Biochemist: The target's only tyrosine sits on a helix at the binding site. What are the two molecules?

Structural biologist: A carrier domain-containing protein and a nanobody, each numbered sequentially along its chain. Every structure and outcome here is computed, not measured.

Biochemist: The target is: MTTHELTTDALTAEVIALVQRTAPDLEGDIDADSSFEELGMDSLTRVDLLAAVEKNYSLSVPDETVAELLRVRDVVAFLATAKAEV

The starting nanobody is: QVQLVESGGGLVQAGDSLRLSCAASGRGSDNYHRAWFRQAPGKEREFVAAILSLAGTTYYADSVRGRFTISKDNAKNTVNLRMNSLKSEDTAIYYCAAISVLSVYLSSEPDDYDYWGQGTQVTVSS

Predicted complex (target, then binder):
Amino acid sequence: MTTHELTTDALTAEVIALVQRTAPDLEGDIDADSSFEELGMDSLTRVDLLAAVEKNYSLSVPDETVAELLRVRDVVAFLATAKAEV
Amino acid sequence: QVQLVESGGGLVQAGDSLRLSCAASGRGSDNYHRAWFRQAPGKEREFVAAILSLAGTTYYADSVRGRFTISKDNAKNTVNLRMNSLKSEDTAIYYCAAISVLSVYLSSEPDDYDYWGQGTQVTVSS
């Protein structure tokens, strides 16, 4: 009744949807803890995901950050930081 | 700059259905989650329904769950609210609102939303 949050996972849901659009052949459920390596994403597909992130959100991912984007939650954290700076 | 335009309001009888539309335009307008809020006379603006931009997940206030359906037409960049089994307590100005897809969580608090339409009046007579 006084709860203001409809979901705490809106950005996570959006990133998962972006991953699924970028790599539609991935099998299984994807959640925030999903590792791109464990999902079987090859290096080309990871580059495509990075490009989709930069294009969809009109931002640039620093080179040092790219190496740290290993799982869904890493992308979510990066995007949450980008919102705070805008 | 995102612009939101609501349409479809009107005067209907209790039990009727009505369909509201919210068209979005402007640079980056497809990078926003859309929500419907409403404001009855003498009351504060309250959350009605929301839909996530890419994932398409929907959320509803308890008072409208099962009667209202939010949906998105991506080709027209338009979000719709189908309102069935309307009651007199549904009488309000209905507002479309937008919040950035970069928002970590989705809120029912009006102050968290970045853009608002002008509103469309729905009046349900008994």

Substitutions are always in the nanobody. The first step is His33Asn/Ser103Trp. CDR1's His33 rests against target Glu14, while CDR3's Ser103 grazes Ala10, Leu11 and Lys83. True or false: the variant is predicted to bind less well than the start.

Structural biologist: True, it is predicted to bind far less well, with no reliable placement on the target. Tryptophan may be hard to fit, but either substitution could be responsible.

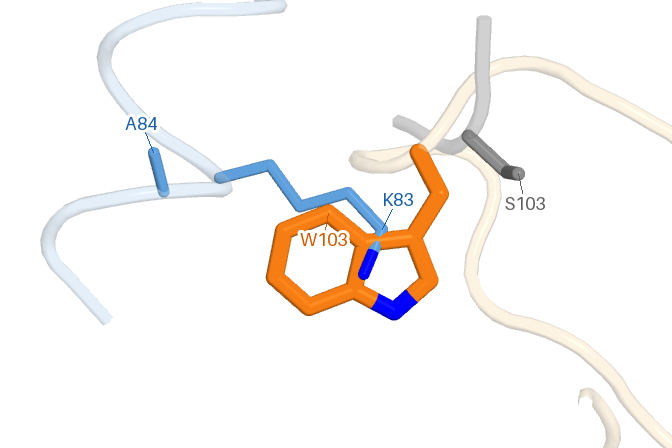
Ser103Trp, overlaid on the earlier pose near Lys83 and Ala84, with the old side chain gray, the new orange and target residues blue. Here and below, any dashes link polar atoms that lie close in one sampled model; the text goes by what most predictions agree on, which may be fewer bonds.

Biochemist: Suppose Leu52Asn/Ser107Arg were present. CDR2's Leu52 covers target Ala10, and CDR3's Ser107 hydrogen-bonds to the target's His4 backbone. A poorer predicted binder?

Structural biologist: Yes, much poorer in the prediction, which again finds no convincing pose. Polar asparagine may suit Ala10's methyl group badly, though arginine could also be the cause.

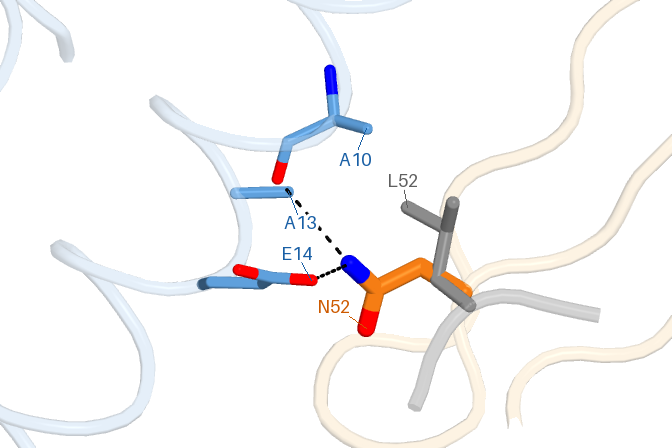
Leu52Asn beside target Ala10, Ala13 and Glu14.

Biochemist: What's the verdict on Ala55Asn/Leu106Ile? CDR2's Ala55 meets target Ala13 and Glu14, while CDR3's Leu106 pairs its backbone with target Leu6 and Thr7.

Structural biologist: Unfavorable: far weaker predicted binding. Asn55 keeps the same contacts, but Ile106 pairs backbones only with Leu6, bonding differently to Thr7. Branching next to the main chain might disturb that pairing, though neither substitution is isolated.

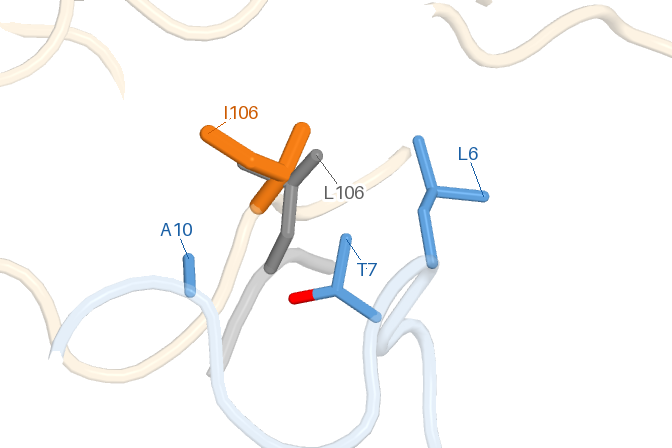
Leu106Ile beside target Leu6, Thr7 and Ala10.

Biochemist: Estimate the effect of Leu102Phe/Val104Thr in CDR3. Leu102 touches target Tyr57, Leu79 and Lys83; Val104 touches Ala80 and makes backbone hydrogen bonds with Ala10 and Leu11.

Structural biologist: It is predicted to improve binding, and becomes the working design. Phe102 lies against Tyr57 and Leu79, while Thr104 merely brushes Thr8. An aromatic ring plausibly suits that hydrophobic patch, but the credit belongs to the pair.

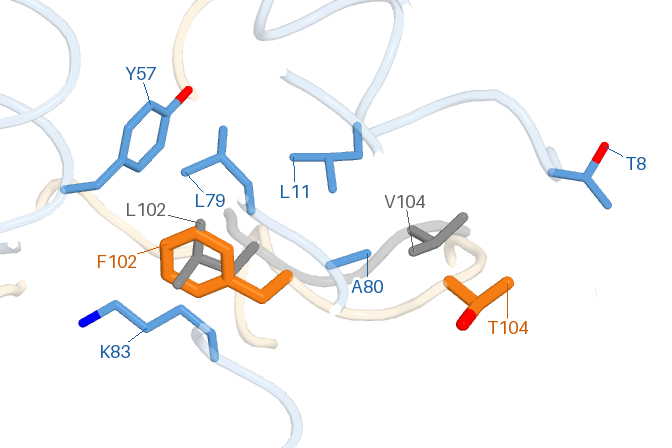
Leu102Phe/Val104Thr among target Thr8, Leu11, Tyr57, Leu79 and Ala80.

Biochemist: CDR2's Tyr59 and CDR3's Leu106 both lean on target Leu6 and Thr7. Does Tyr59Val/Leu106Thr outperform the working design?

Structural biologist: No, it is predicted to underperform badly, without a dependable pose. Both side chains shrink, which probably leaves Leu6 poorly covered.

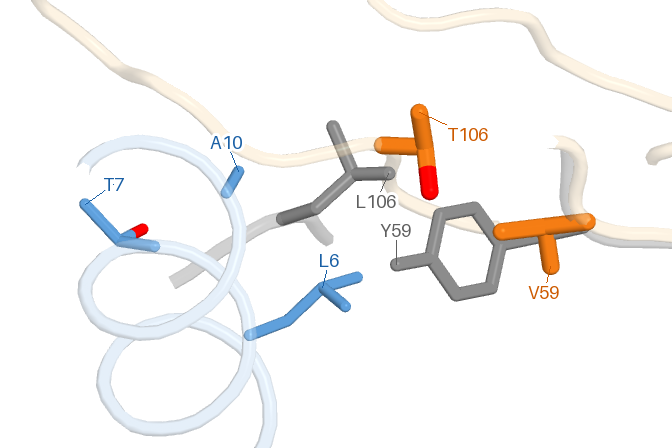
Tyr59Val/Leu106Thr around target Leu6, Thr7 and Ala10.

Biochemist: CDR1's Asn31 hydrogen-bonds to the target's Asn56 backbone, and CDR3's Val101 touches Tyr57. Would one anticipate weaker predicted binding from Asn31Arg/Val101Tyr?

Structural biologist: Yes, binding is predicted to be weaker. Yet Arg31 hydrogen-bonds to target Lys55, Asn56 and Ser58, and Tyr101 still meets Tyr57. Leu106 loses its packing against Thr7, but the contacts offer no clear explanation.

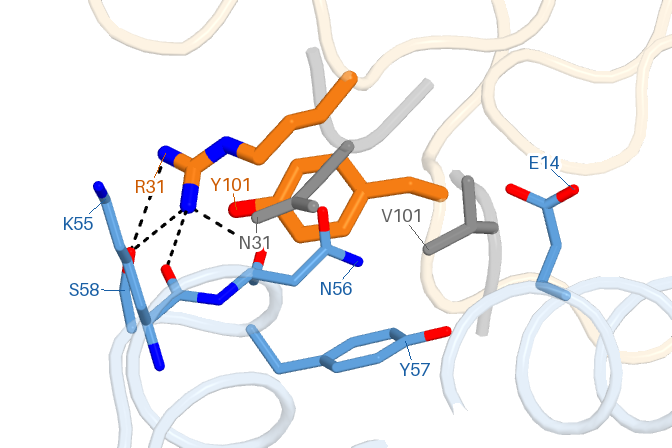
Asn31Arg/Val101Tyr near target Lys55, Asn56, Tyr57 and Ser58.

Biochemist: CDR3's Tyr105 lies against target Glu5 and Thr8. True or false: Tyr105Phe is expected to bind less well than the working design.

Structural biologist: True, according to the prediction. Phe105 keeps Thr8 but loses Glu5. Perhaps a ring without its hydroxyl sits less comfortably on this polar loop.

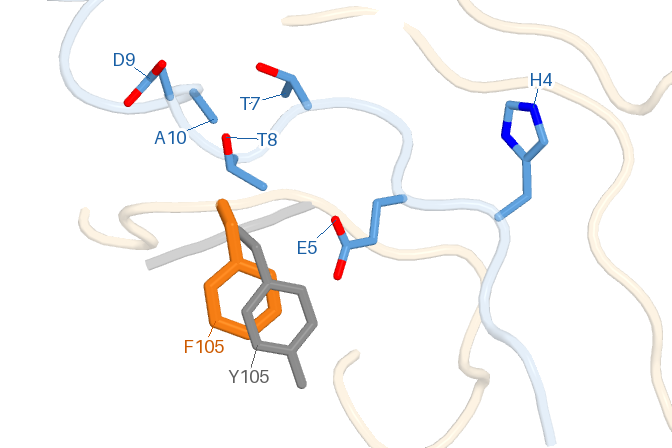
Tyr105Phe beside target Glu5, Thr7, Thr8 and Asp9.

Biochemist: Suppose Ser103Arg were present, replacing a serine that now has no stable target contact. Would the modelled binding be poorer?

Structural biologist: No, it is predicted to be better, so Arg103 is carried forward. It only skims target Leu11, but Thr104 gains a backbone hydrogen bond with Ala10. The benefit may be indirect, through the shape of CDR3.

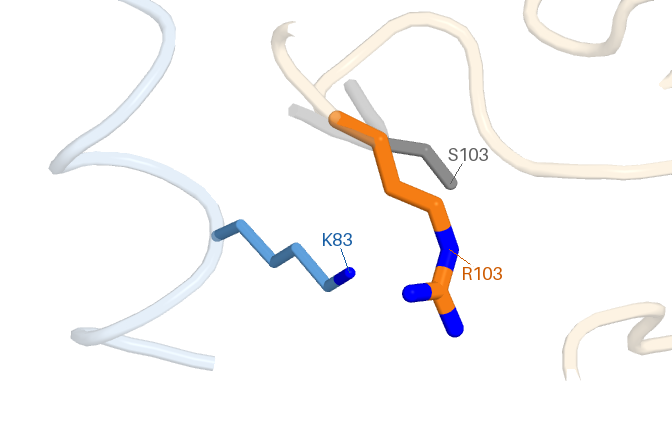
Ser103Arg near target Lys83.

Biochemist: What's the verdict on Ser107Thr? That serine now just grazes target His4 and Leu6.

Structural biologist: Indifferent: no real predicted change, so serine stays. Thr107 hydrogen-bonds to the His4 backbone while the nanobody's Glu109 loses its bond to His4, perhaps an even trade.

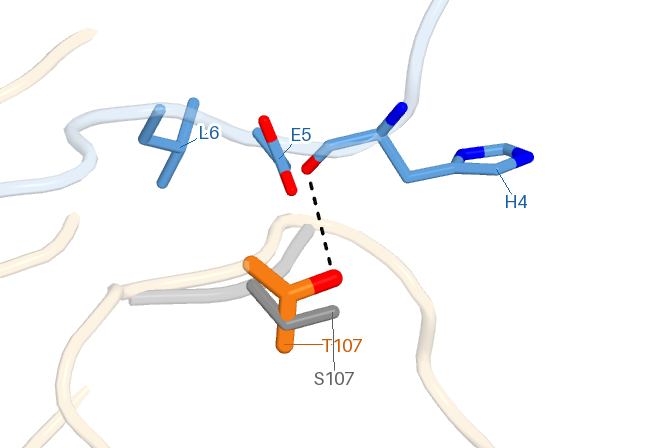
Ser107Thr beside target His4, Glu5 and Leu6.

Biochemist: Val101 now lightly contacts target Leu11, Glu14 and Tyr57. Estimate whether Val101Ile improves, impairs or maintains predicted binding.

Structural biologist: It is expected to impair binding severely. Ile101 presses against Asn56 and Tyr57, but Asn31 loses its bond to Asn56, and Phe102 leaves Leu79. Extra bulk seems to displace the neighbors, which would also fit the Tyr101 variant's decline.

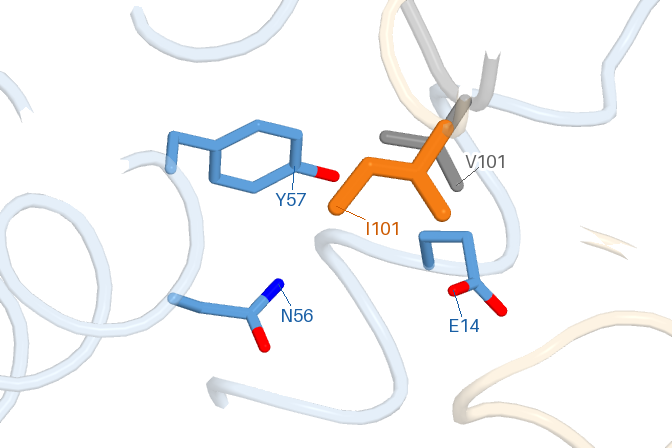
Val101Ile near target Glu14, Asn56 and Tyr57.

Biochemist: Leu52 still covers target Ala10, and Ser107 skims His4 and Leu6. Does Leu52Phe/Ser107Asp outperform the working design?

Structural biologist: No, it is predicted to fall far behind, and no trustworthy pose emerges. The ring may crowd the helix at Ala10, though this step cannot separate that from the new charge.

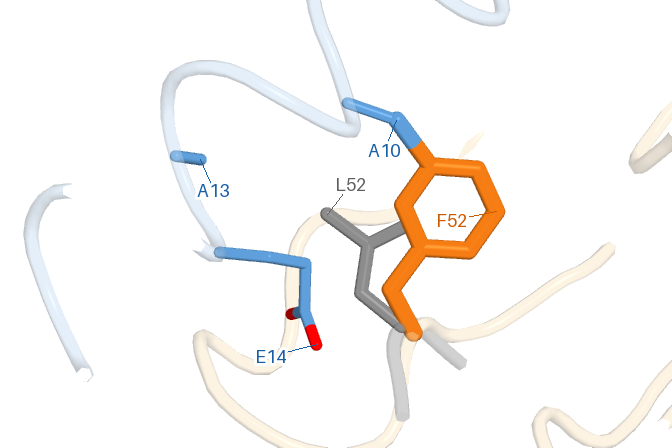
Leu52Phe beside target Ala10, Ala13 and Glu14.

Biochemist: Would Leu52Met/Tyr105Pro be expected to bind less well? The old residues touch target Ala10 and Glu5, respectively.

Structural biologist: Yes, binding is expected to be weaker. Met52 reaches Ala10 and Ala13, and Pro105 meets Glu5 and Thr8, but Thr104 loses its backbone bond with Ala10. Proline may constrain the loop awkwardly, although methionine could contribute.

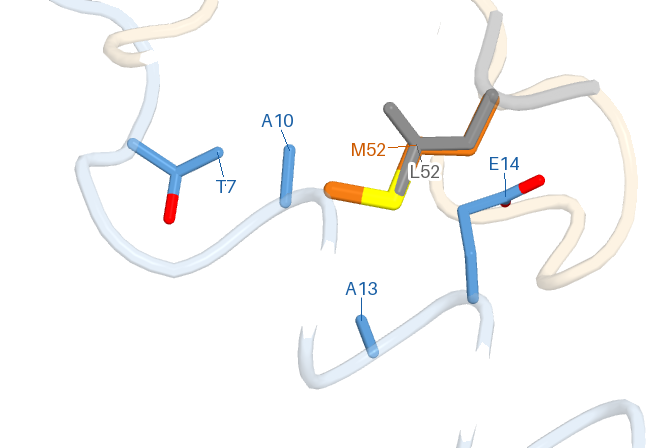
Leu52Met near target Thr7, Ala10, Ala13 and Glu14.

Biochemist: Phe102 now sits against target Tyr57, Leu79 and Lys83. True or false: Phe102Asp is predicted to bind less well.

Structural biologist: True, far less well in the model. Asp102 forms a salt bridge with Lys83 but abandons Leu79. The pose shifts, and the nanobody's Asn31 and framework Phe47 lose their holds on Asn56 and Leu6. A charge pair apparently cannot replace hydrophobic packing here.

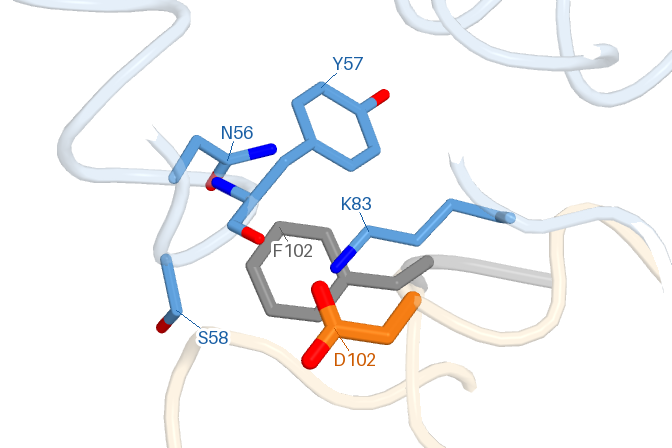
Phe102Asp near target Asn56, Tyr57 and Lys83, with the old binder overlaid on the new pose.

Biochemist: Suppose Thr104Gly/Ser107Asp were present. Thr104 pairs backbones with target Ala10, and Ser107 brushes His4 and Leu6. A poorer predicted binder?

Structural biologist: No, predicted to be about as good, and the working design stands. Gly104 keeps the backbone bond, which needs no side chain, and Asp107 rests against His4. Aspartate being tolerated here points suspicion at Phe52 in the earlier pair.

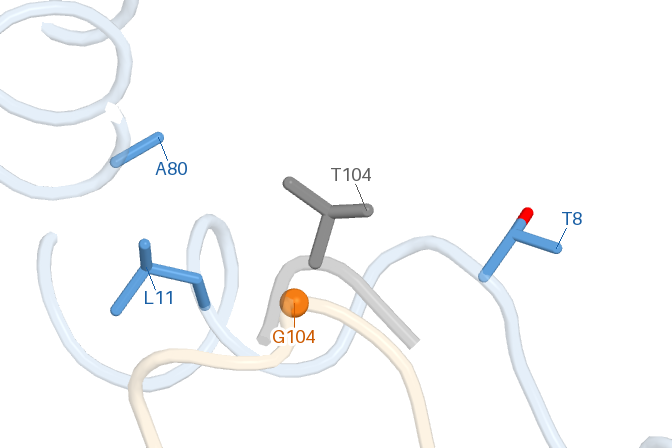
Thr104Gly near target Thr8, Leu11 and Ala80.

Biochemist: What's the verdict on Tyr105Gly, where the tyrosine touches target Glu5?

Structural biologist: Favorable: stronger predicted binding, giving a new working design. Gly105 lightly contacts Glu5 and Thr7 through Ala10, and Thr104 adds a backbone bond with Leu11. Glycine probably lets the loop settle closer, a freedom that neither phenylalanine nor proline offers.

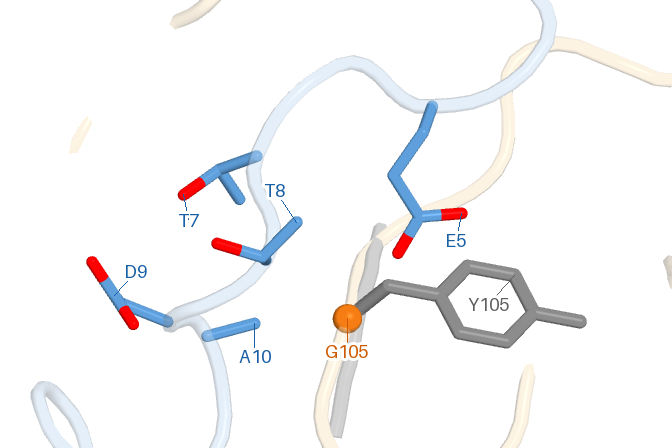
Tyr105Gly along target Glu5, Thr7, Thr8, Asp9 and Ala10.

Biochemist: Estimate the effect of Thr104Ile, with the threonine now backbone-bonded to target Ala10 and Leu11.

Structural biologist: It is predicted to maintain binding, so threonine stays. Ile104 keeps both bonds and adds contact with Ala80. As with glycine, the main chain seems to matter more than the side chain.

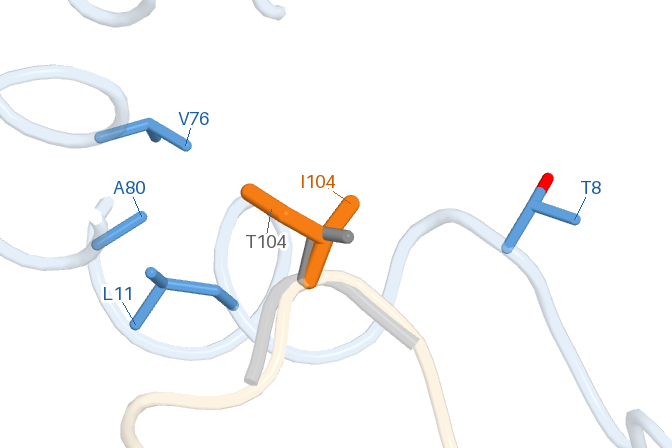
Thr104Ile among target Thr8, Leu11, Val76 and Ala80.

Biochemist: His33 still rests on target Glu14. Does His33Tyr outperform the working design?

Structural biologist: No, it is predicted to underperform. Tyr33 touches Ala10 as well as Glu14, while CDR2's Leu54 leaves Ala17 for Glu14 and Asn56. The larger ring may nudge CDR2 out of position.

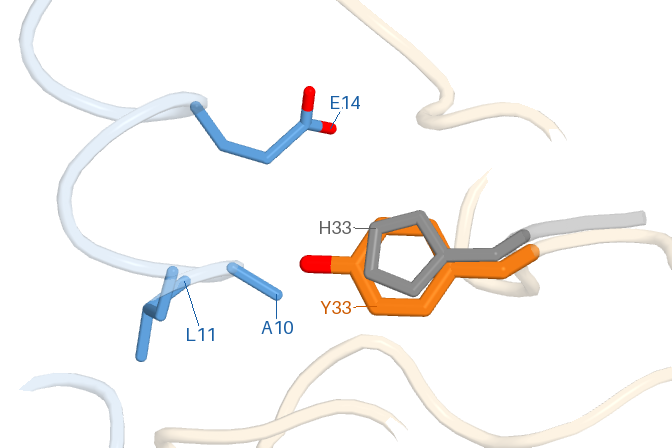
His33Tyr beside target Ala10, Leu11 and Glu14.

Biochemist: Which design comes out best?

Structural biologist: The one carrying Leu102Phe/Ser103Arg/Val104Thr/Tyr105Gly. It is predicted to bind far better than the start, with a confidently modelled interface: QVQLVESGGGLVQAGDSLRLSCAASGRGSDNYHRAWFRQAPGKEREFVAAILSLAGTTYYADSVRGRFTISKDNAKNTVNLRMNSLKSEDTAIYYCAAISVFRTGLSSEPDDYDYWGQGTQVTVSS

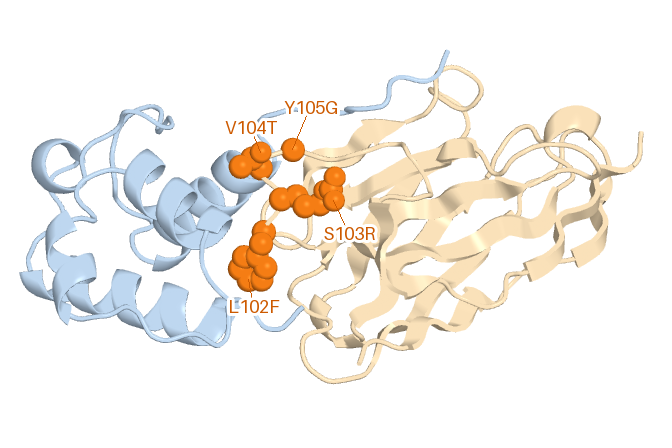
The whole final complex, with the target pale blue, the nanobody pale orange and the changed side chains as orange spheres.

Biochemist: What does this target want from a binder?

Structural biologist: The predictions favor a CDR3 whose backbone follows the target's N-terminal loop and the start of its helix: position 104 bonds with Ala10 and Leu11, Leu106 with Leu6 and Thr7, and Ser108 with His4. Glycine suits 105 and arginine suits 103, while 104 and 107 accept some variety.

They also favor hydrophobic cover: Phe102 on target Tyr57 and Leu79, a compact Val101 beside it, Leu52 on Ala10, and Phe47, Tyr59 and Leu106 around Leu6. The nanobody's His33, Leu54 and Ala55 hold the helix around Glu14, and Asn31 bonds to Asn56.

They argue against aspartate at 102, extra bulk at 101 or 33, and phenylalanine at 105. Replacing Leu52 or Leu106 also looks risky, though those changes always come paired with others. An added contact is no sure gain, especially when it unseats a neighbor.